How does a small helical protein hold on to a surface that mixes grease with charge? Our target, an AAA domain-containing protein, offers leucines and valines bordered by acidic side chains and a lysine. A binder has to cover the former while giving the latter water or a partner. Nothing here is measured in a lab: every structure and every effect is a computed prediction.

Here is the target: MSKVVSIHSYRGGTGKSNTTANLASTVARYGKRVGIVDTDIQSPGIHVLFGFSEDNMKRSLNDYLWGRCPIAETAYDVSSVLPKTAAKDSTLYLIPSSVKAGEIARVLREGYDVGLLNDGFQELIEDLKLDYLFIDTHPGLNEETLLSITISDILVLILRPDQQDFQGTAVTVDVARKLEVPKMLLVINKALISLDFDDLKKQVEATYKVPVAGVLPHSDEMMLLASKGVFTLNYPDHPLTKIVEGVAKEILNS

And here is the starting three-helix binder: MKRFSRETLKAFLSALSKLLDVFFEFMEDYDDDDDDGLKFFKAFFKMFEEILDIFFEEFRELRRR

In silico complex, binder last:
């Protein structure tokens, strides 16, 4: 049975797209067929981690939504980024959003049919034989985000400890519970290394009543790598990679 | 697919999105700057949850059986 995993945050700037790429790649390494959909159509960005730009992106999710092609034609096989140590049959696809300014402007002006997006997710799972579909959502609680939460088997919420987003995150957790999402996990990202991570985890768990699957410290190596690649694939022995592997195992065991 | 027709799913999500937009717009107008602001948010959100529970009743009915 295929699983939908939405990676979400109420605020931007949480490292959500980077976390999505790292988690999806890690799940794929365990012999899984994984797809990543960039549904942050107004601010597309995850494609950069996989080496895409306007010049080499022929099709995007936008083309599907506008009726120009089936959604499977917007998928790029990016399995080559996986290490040689990846399990047999490990597969990773990326479905990017358009980076063309005119197409971003069109989405802002016209919106799109959320029903088409839902149909597209099901079509991707069937056509690509996915074990996991990761959705890199748009921040906040709009119609598209609510769809992603509604259809999720697992919702992973990303937050920073140095930002006050209690109201938005609390509402997000409550809405996800009312939508009966089967599993919800928190990931605390960009934590100052000087903090007591065990205490931070306990405080956040008490606040939202959702398990914290990982606390990801701020990392100079991640800052240096920036958008040039997927951190866990470039730094397989790094402590941060081990934390991401722990979160990925929570997803796999669901 | 999920026990909803496509039109029902779209209408549900559209209505929920608009309801949340109104909630957050209202909360911005009443932004407080201390512990009293947090207490106000909790009380207001608790009241808003009753509205959400009514709204979600139809959704849960379709999922229950």
């Amino acid at each position: 049975m295929s699983k939908v995993v939405s990676i979400h945050s109420y605020r931007g700037g949480t490292g959500k797209s980077n976390t999505t790429a790292n988690l999806a790649s890690t799940v794929a390494r365990y012999g899984k067929r994984v797809g990543i959909v960039d549904t942050d159509i107004q601010s597309p960005g995850i494609h950069v981690l996989f080496g895409f730009s306007e010049d080499n992106m022929k099709r995007s999710l936008n083309d599907y939504l506008w009726g120009r092609c089936p959604i499977a034609e917007t998928a790029y096989d990016v399995s080559s980024v996986l290490p040689k140590t990846a399990a047999k049959d490990s597969t990773l696809y990326l479905i990017p959003s358009s980076v063309k300014a005119g197409e971003i402007a069109r989405v802002l002006r016209e919106g799109y049919d959320v029903g088409l997006l839902n149909d597209g997710f099901q079509e991707l799972i069937e056509d690509l034989k996915l074990d996991y579909l990761f959705i890199d959502t748009h921040p906040g609680l709009n119609e598209e985000t609510l769809l992603s939460i509604t259809i999720s088997d697992i919702l992973v919420l990303i937050l920073r400890p140095d930002q006050q987003d209690f109201q938005g995150t609390a509402v997000t957790v409550d809405v996800a519970r009312k939508l009966e999402v089967p599993k919800m996990l928190l990931v605390i990202n960009k934590a100052l290394i000087s903090l007591d991570f065990d205490d931070l985890k306990k405080q956040v768990e008490a606040t939202y009543k959702v398990p914290v699957a990982g606390v990801l410290p701020h990392s100079d190596e991640m800052m240096l790598l920036a958008s040039k690649g997927v951190f866990t694939l470039n730094y397989p022995d790094h402590p941060l990679t081990k934390i991401v592997e722990g979160v990925a195992k929570e997803i796999l065991n669901s | 697919m999920k026990r909803f027709s496509r039109e029902t799913l779209k209408a549900f999500l559209s209505a929920l999105s608009k309801l949340l937009d109104v909630f957050f717009e209202f909360m911005e107008d009443y932004d407080d700057d201390d512990d009293d602001g947090l207490k106000f948010f909790k009380a207001f959100f608790k009241m808003f949850e009753e509205i959400l529970d009514i709204f979600f009743e139809e959704f849960r009915e379709l999922r229950r059986r």

Mutated residues always belong to the binder, and residues numbered above 100 to the target. Each mutant is compared with the baseline, the best design so far.

We begin with Ser17 to Gly and Lys42 to Gln, which together are expected to weaken the complex. Ser17, in the first helix, only grazes the target from Leu141 to Glu143 and at Leu146, while Lys42 has no lasting contact. The mutant has no reliable placement. Glycine may loosen the helix, but we can't separate the two mutations.

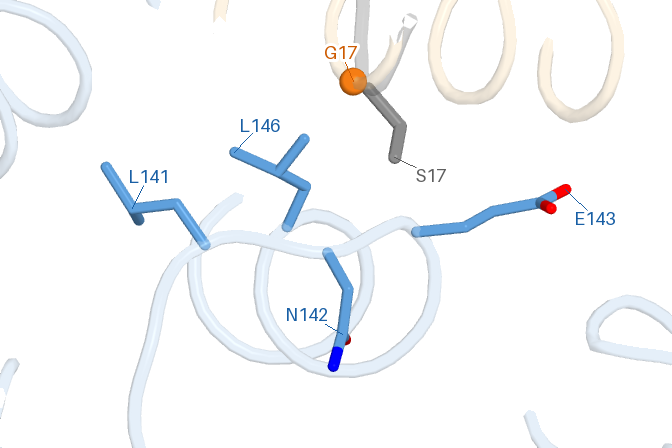
Ser17 to Gly near the target's Leu141, Asn142, Glu143 and Leu146, with the old side chain gray, the new one orange and target residues blue. These views use one predicted model apiece and draw its polar contacts as dashes; only those that persist from model to model count as bonds in the text.

Next, Phe59 to Thr with Arg60 to His gives a seemingly weaker binder when modelled. These third-helix residues rest against Leu179 and Glu180, respectively, and the mutant's position is uncertain. Plausibly, threonine covers less of the leucine, and histidine offers the glutamate less positive charge.

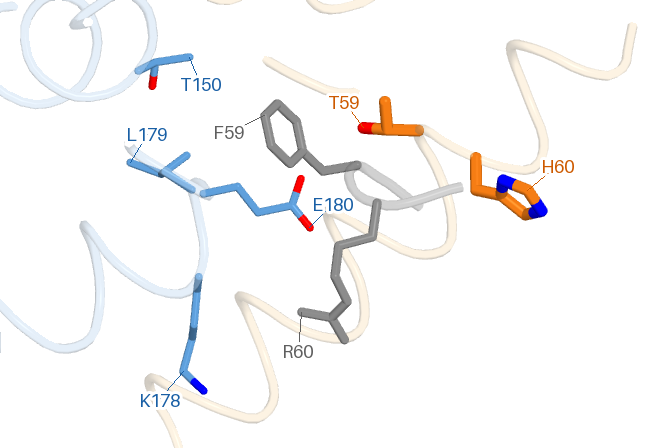
Phe59 to Thr and Arg60 to His, laid onto the earlier pose, with the target's Thr150, Lys178, Leu179 and Glu180.

I'd call Lys10 to Asn with Arg63 to Lys a predicted winner. In the first helix, Lys10's salt bridge to Asp113 gives way to hydrogen bonds from asparagine to Asp113 and the Gly115 backbone. In the third, Arg63 hardly reaches Glu180, whereas lysine forms a salt bridge with it. The binder's Met1 also picks up Thr150. Either improved polar fit could be responsible, and both mutations enter the baseline.

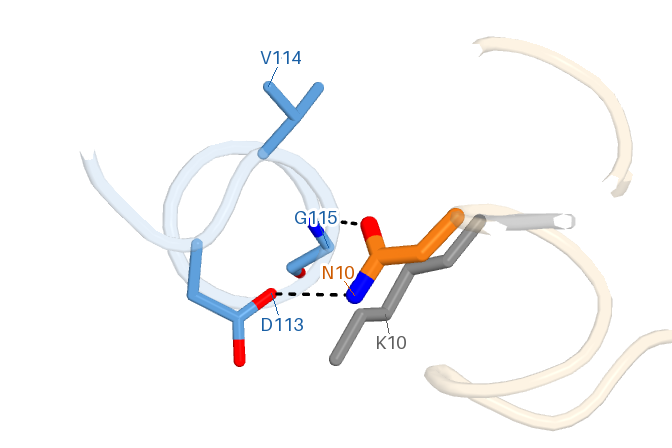
Lys10 to Asn beside the target's Asp113, Val114 and Gly115.

With Ser14 to Ala, Asp33 to Ala and Ala43 to Pro, predicted affinity falls. Position 14 loses its hydrogen bond to Glu143, and the other two have no stable contact before or after. Met27 and Arg60 gain contacts, but Leu38 and Phe41 let go of Phe166. Those two share the second helix with the proline, so I suspect distortion there. We keep the baseline.

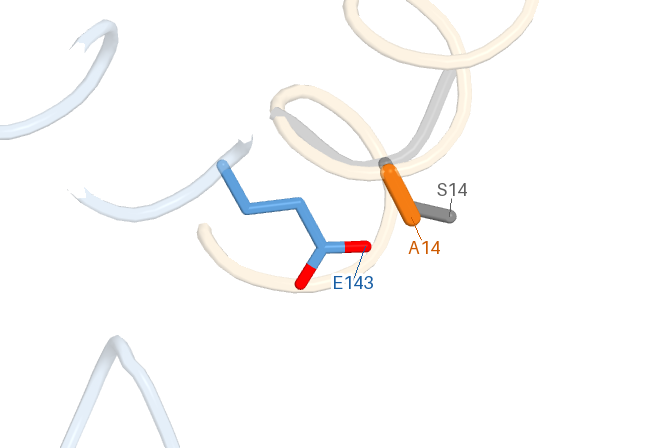
Ser14 to Ala beside the target's Glu143.

Ser14 to Lys with Leu20 to Met may make the binder less potent, the prediction says. Ser14 hydrogen-bonds to Glu143, and Leu20 nestles against Leu141, Leu146 and Val175. Lysine might seem a natural partner for glutamate, but no dependable arrangement emerges. Perhaps it is too long, or flexible methionine fills the patch less well.

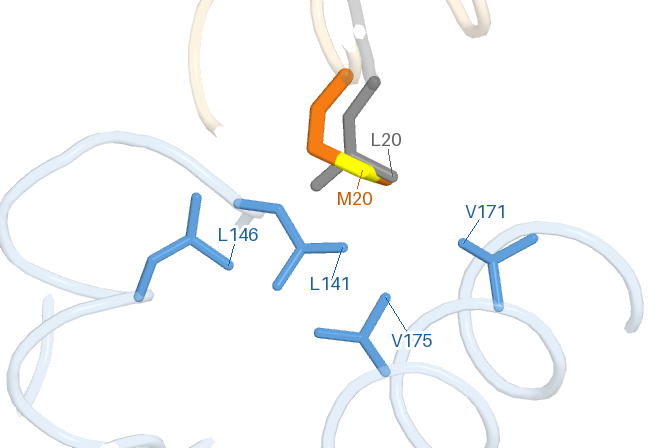
Leu20 to Met among the target's Leu141, Leu146, Val171 and Val175.

Changing Asn10 to Lys, Leu13 to Lys and Phe45 to Met sharply decreases computed affinity. In the baseline, Asn10 makes its hydrogen bonds, Leu13 lies on Leu146 and Leu147, and Phe45, in the second helix, meets Val171 and Asp174. The mutant can't be placed with confidence. Burying a charge against two leucines is my leading suspect.

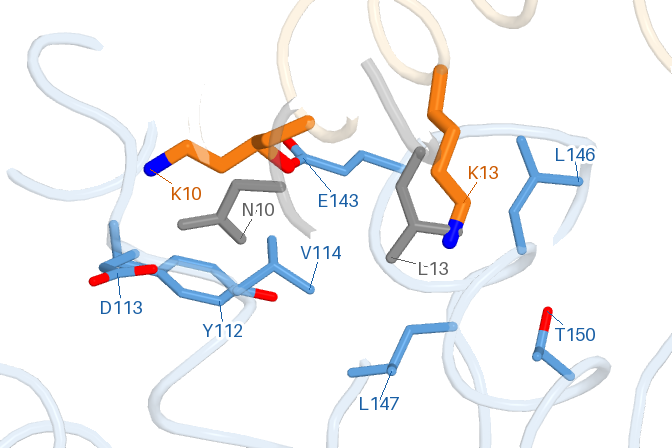
Leu13 to Lys and Asn10 to Lys, with target residues including Asp113, Glu143, Leu146 and Leu147.

Arg6 to Asn, Leu13 to Ser and Leu20 to Ile are expected to weaken the complex greatly, and leave the docking unresolved. Arg6, early in the first helix, forms salt bridges with both Asp113 and Asp119, which neutral asparagine cannot do. Serine offers little to Leu13's greasy neighbours, and isoleucine reshapes position 20. Any of these could contribute.

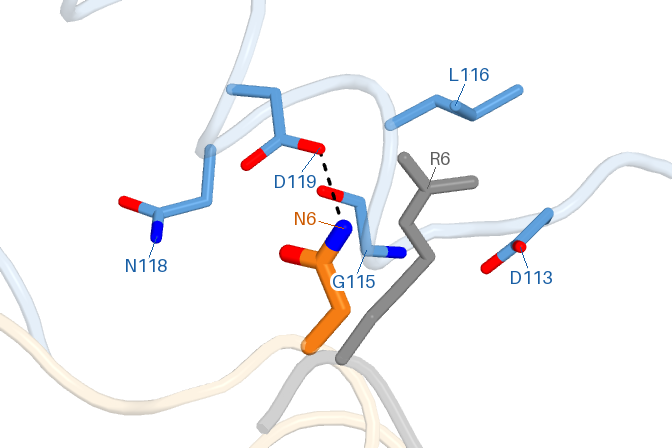
Arg6 to Asn, with the target's Asp113, Gly115, Leu116 and Asp119.

The mutant combining Asn10 to Thr and Leu13 to Phe looks like a much weaker binder in the model, with no trustworthy pose. Phenylalanine is hydrophobic, so the spot on Leu146 and Leu147 may care about shape too. But threonine might also fall short of Asn10's hydrogen-bond partners.

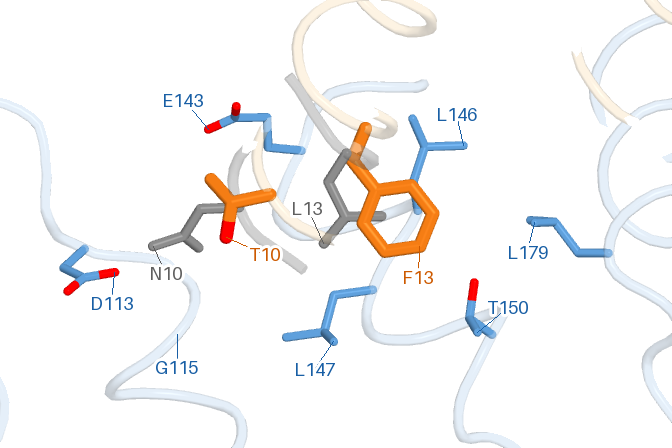
Leu13 to Phe and Asn10 to Thr, with target residues including Asp113, Gly115, Leu146 and Leu147.

I'd call Leu13 to Tyr, Glu49 to Asp and Arg60 to Tyr a predicted loser. Again a ring replaces the leucine, and again the placement is unclear. Glu49, in the second helix, pairs with Lys178 while sitting near the like-charged Asp174, and a shorter acid might miss the lysine. Arg60 only brushes the target in this baseline.

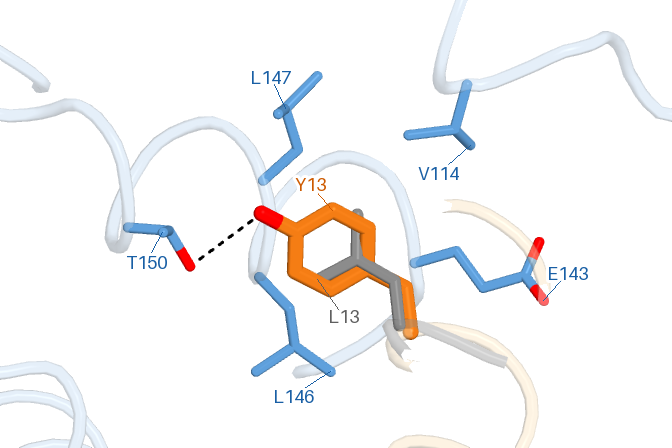
Leu13 to Tyr, with target residues including Glu143, Leu146, Leu147 and Thr150.

Given Ser17 to Ala, Met27 to Leu and Phe45 to Ile, modelled affinity will probably decrease. Ser17 and Met27 touch the target only lightly, so my guess is the loss of Phe45's broad ring over Val171 and Asp174. Without a convincing pose, that remains a guess.

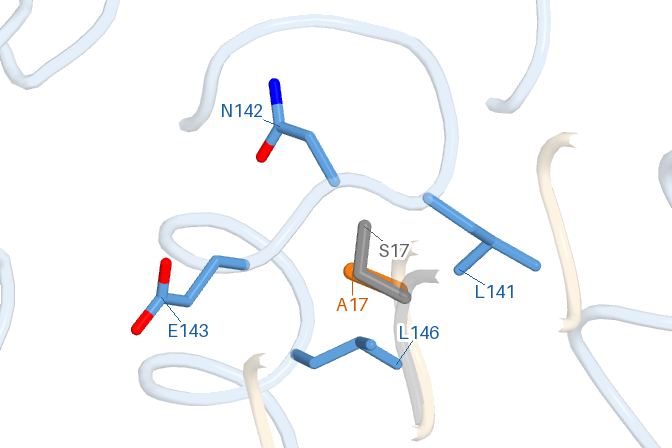
Ser17 to Ala near the target's Leu141, Asn142, Glu143 and Leu146.

Arg6 to Trp with Leu13 to Glu may leave the binder far less potent, by this calculation, and no settled pose appears. We remove the positive charge between two aspartates and put an acid against two leucines, close to Glu143. Both look chemically costly.

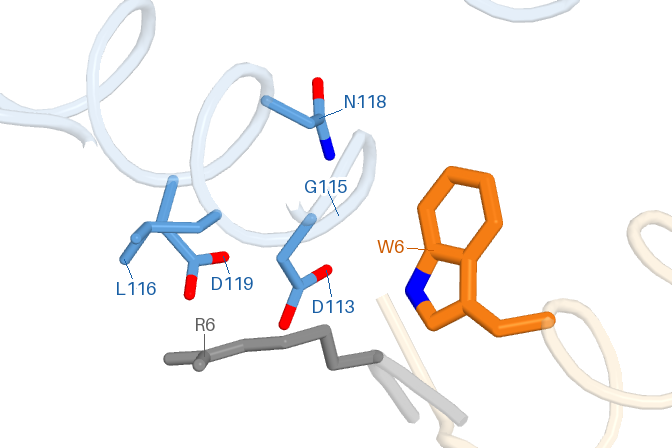
Arg6 to Trp, laid onto the earlier pose, with the target's Asp113, Gly115, Leu116 and Asp119.

Changing Met1 to Glu and Phe23 to Met lowers predicted affinity. At the binder's tip, glutamate gives up Met1's contact with Thr150. Methionine at 23 still meets Val171, though perhaps less snugly than the ring. Met27 gains Gln167 and Leu38 loses Phe166, so no single cause stands out.

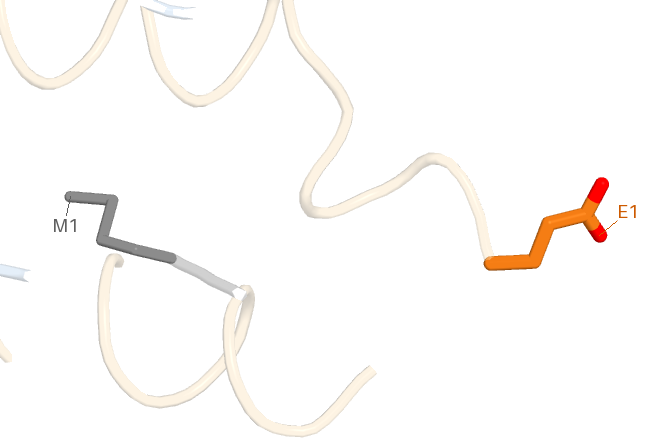
Met1 to Glu, with the old binder laid onto the new pose and no target residue close enough to draw.

Ser14 to Ala, Ser17 to Ala and Phe56 to Tyr are expected to strengthen the complex greatly. Position 14 gives up its hydrogen bond, while Ala17 now sits against Asn142 and Glu143, which serine only grazed. Tyr56 loses phenylalanine's contacts with Lys178 and Leu179. The binder shifts: Leu13 gains Glu143, and Phe45 gains Val175 and Lys178, while Met1, Leu16 and Leu20 each lose a contact.

Small, helix-favouring alanines may let the first helix seat better. Yet each has appeared in a losing mutant, so the credit belongs to the combination. All three join the baseline.

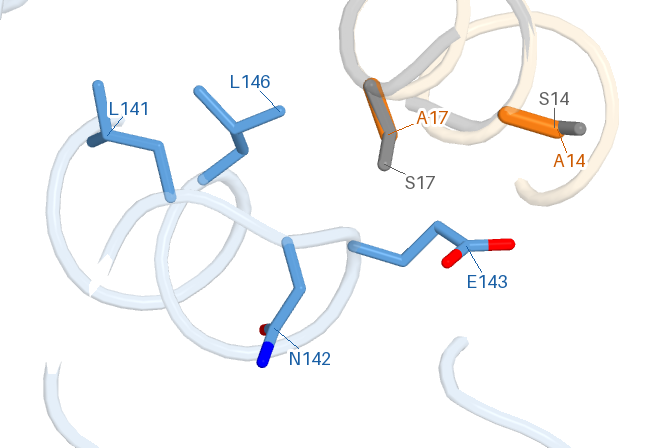
Ser17 to Ala and Ser14 to Ala, with the target's Leu141, Asn142, Glu143 and Leu146.

Modelled with Asp21 to Ala, Glu28 to Asp and Leu62 to Phe, the binder seems much weaker. The first two have no lasting target contact either way. In the third helix, Phe62 keeps Thr150 and Ile151 but swaps Leu147 for Asn118. Nearby, Phe59 and Lys63 lose their packing on Thr150, and Arg65 leaves the target's Val4. Does the larger ring explain the drop?

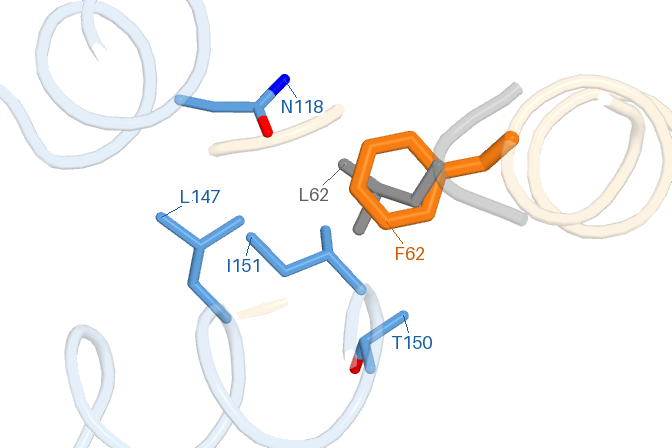
Leu62 to Phe among the target's Asn118, Leu147, Thr150 and Ile151.

I'd call Ser5 to Thr, Met47 to Gly and Leu62 to Phe about neutral for predicted binding, so the baseline stays. Positions 5 and 47 have no steady hold on the target, and Phe62 brings the same contact changes as before. Those changes therefore don't explain the previous drop. Suspicion moves to positions 21 and 28, perhaps acting through the helix itself.

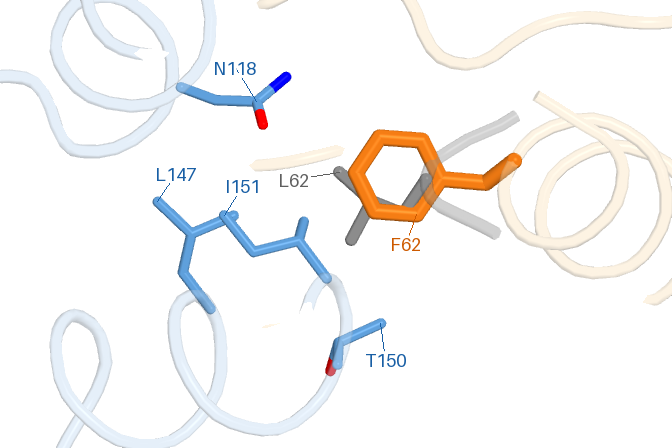
Leu62 to Phe in this mutant, with the target's Asn118, Leu147, Thr150 and Ile151.

The best design carries Lys10 to Asn, Ser14 to Ala, Ser17 to Ala, Phe56 to Tyr and Arg63 to Lys. It is predicted to bind far better than the start, with a confidently modelled interface.

Its sequence is: MKRFSRETLNAFLAALAKLLDVFFEFMEDYDDDDDDGLKFFKAFFKMFEEILDIFYEEFRELKRR

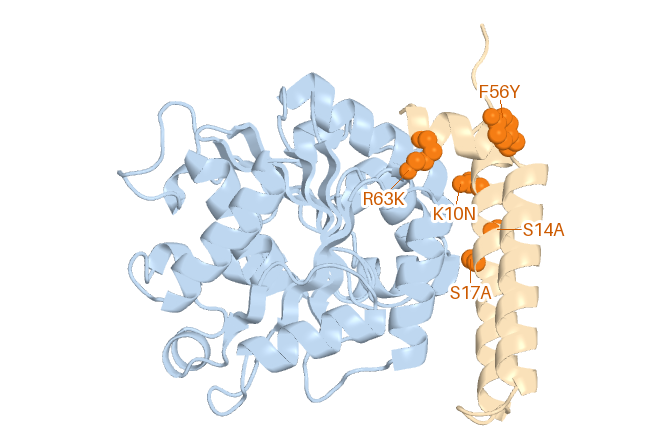
The final complex, with the target pale blue, the binder pale orange and side chains that differ from the start as orange spheres.

So what does this target want? The predictions favor a hydrophobic face on the binder's first helix: Leu13 on Leu146 and Leu147, Leu20 on Leu141 and Leu146, and Phe23 and Phe24 on Val171. They favor small alanines at 14 and 17, at least alongside Tyr56. Phe45 and Phe48 cover Val175 and Lys178, while Phe59 and Leu62 gather around Thr150.

At the edges, they favor matched polar partners: Arg6 for Asp113 and Asp119, Asn10 for Asp113 and the Gly115 backbone, Glu49 for Lys178, Arg60 and Lys63 near Glu180, and Arg65 for Asp153.

Above all, they argue against replacing Leu13, since every mutant with a charged, small polar or aromatic residue there fares worse, though always with other mutations present. They also caution against removing Arg6's charge, putting proline in a helix, or assuming that a residue without target contacts is free to change.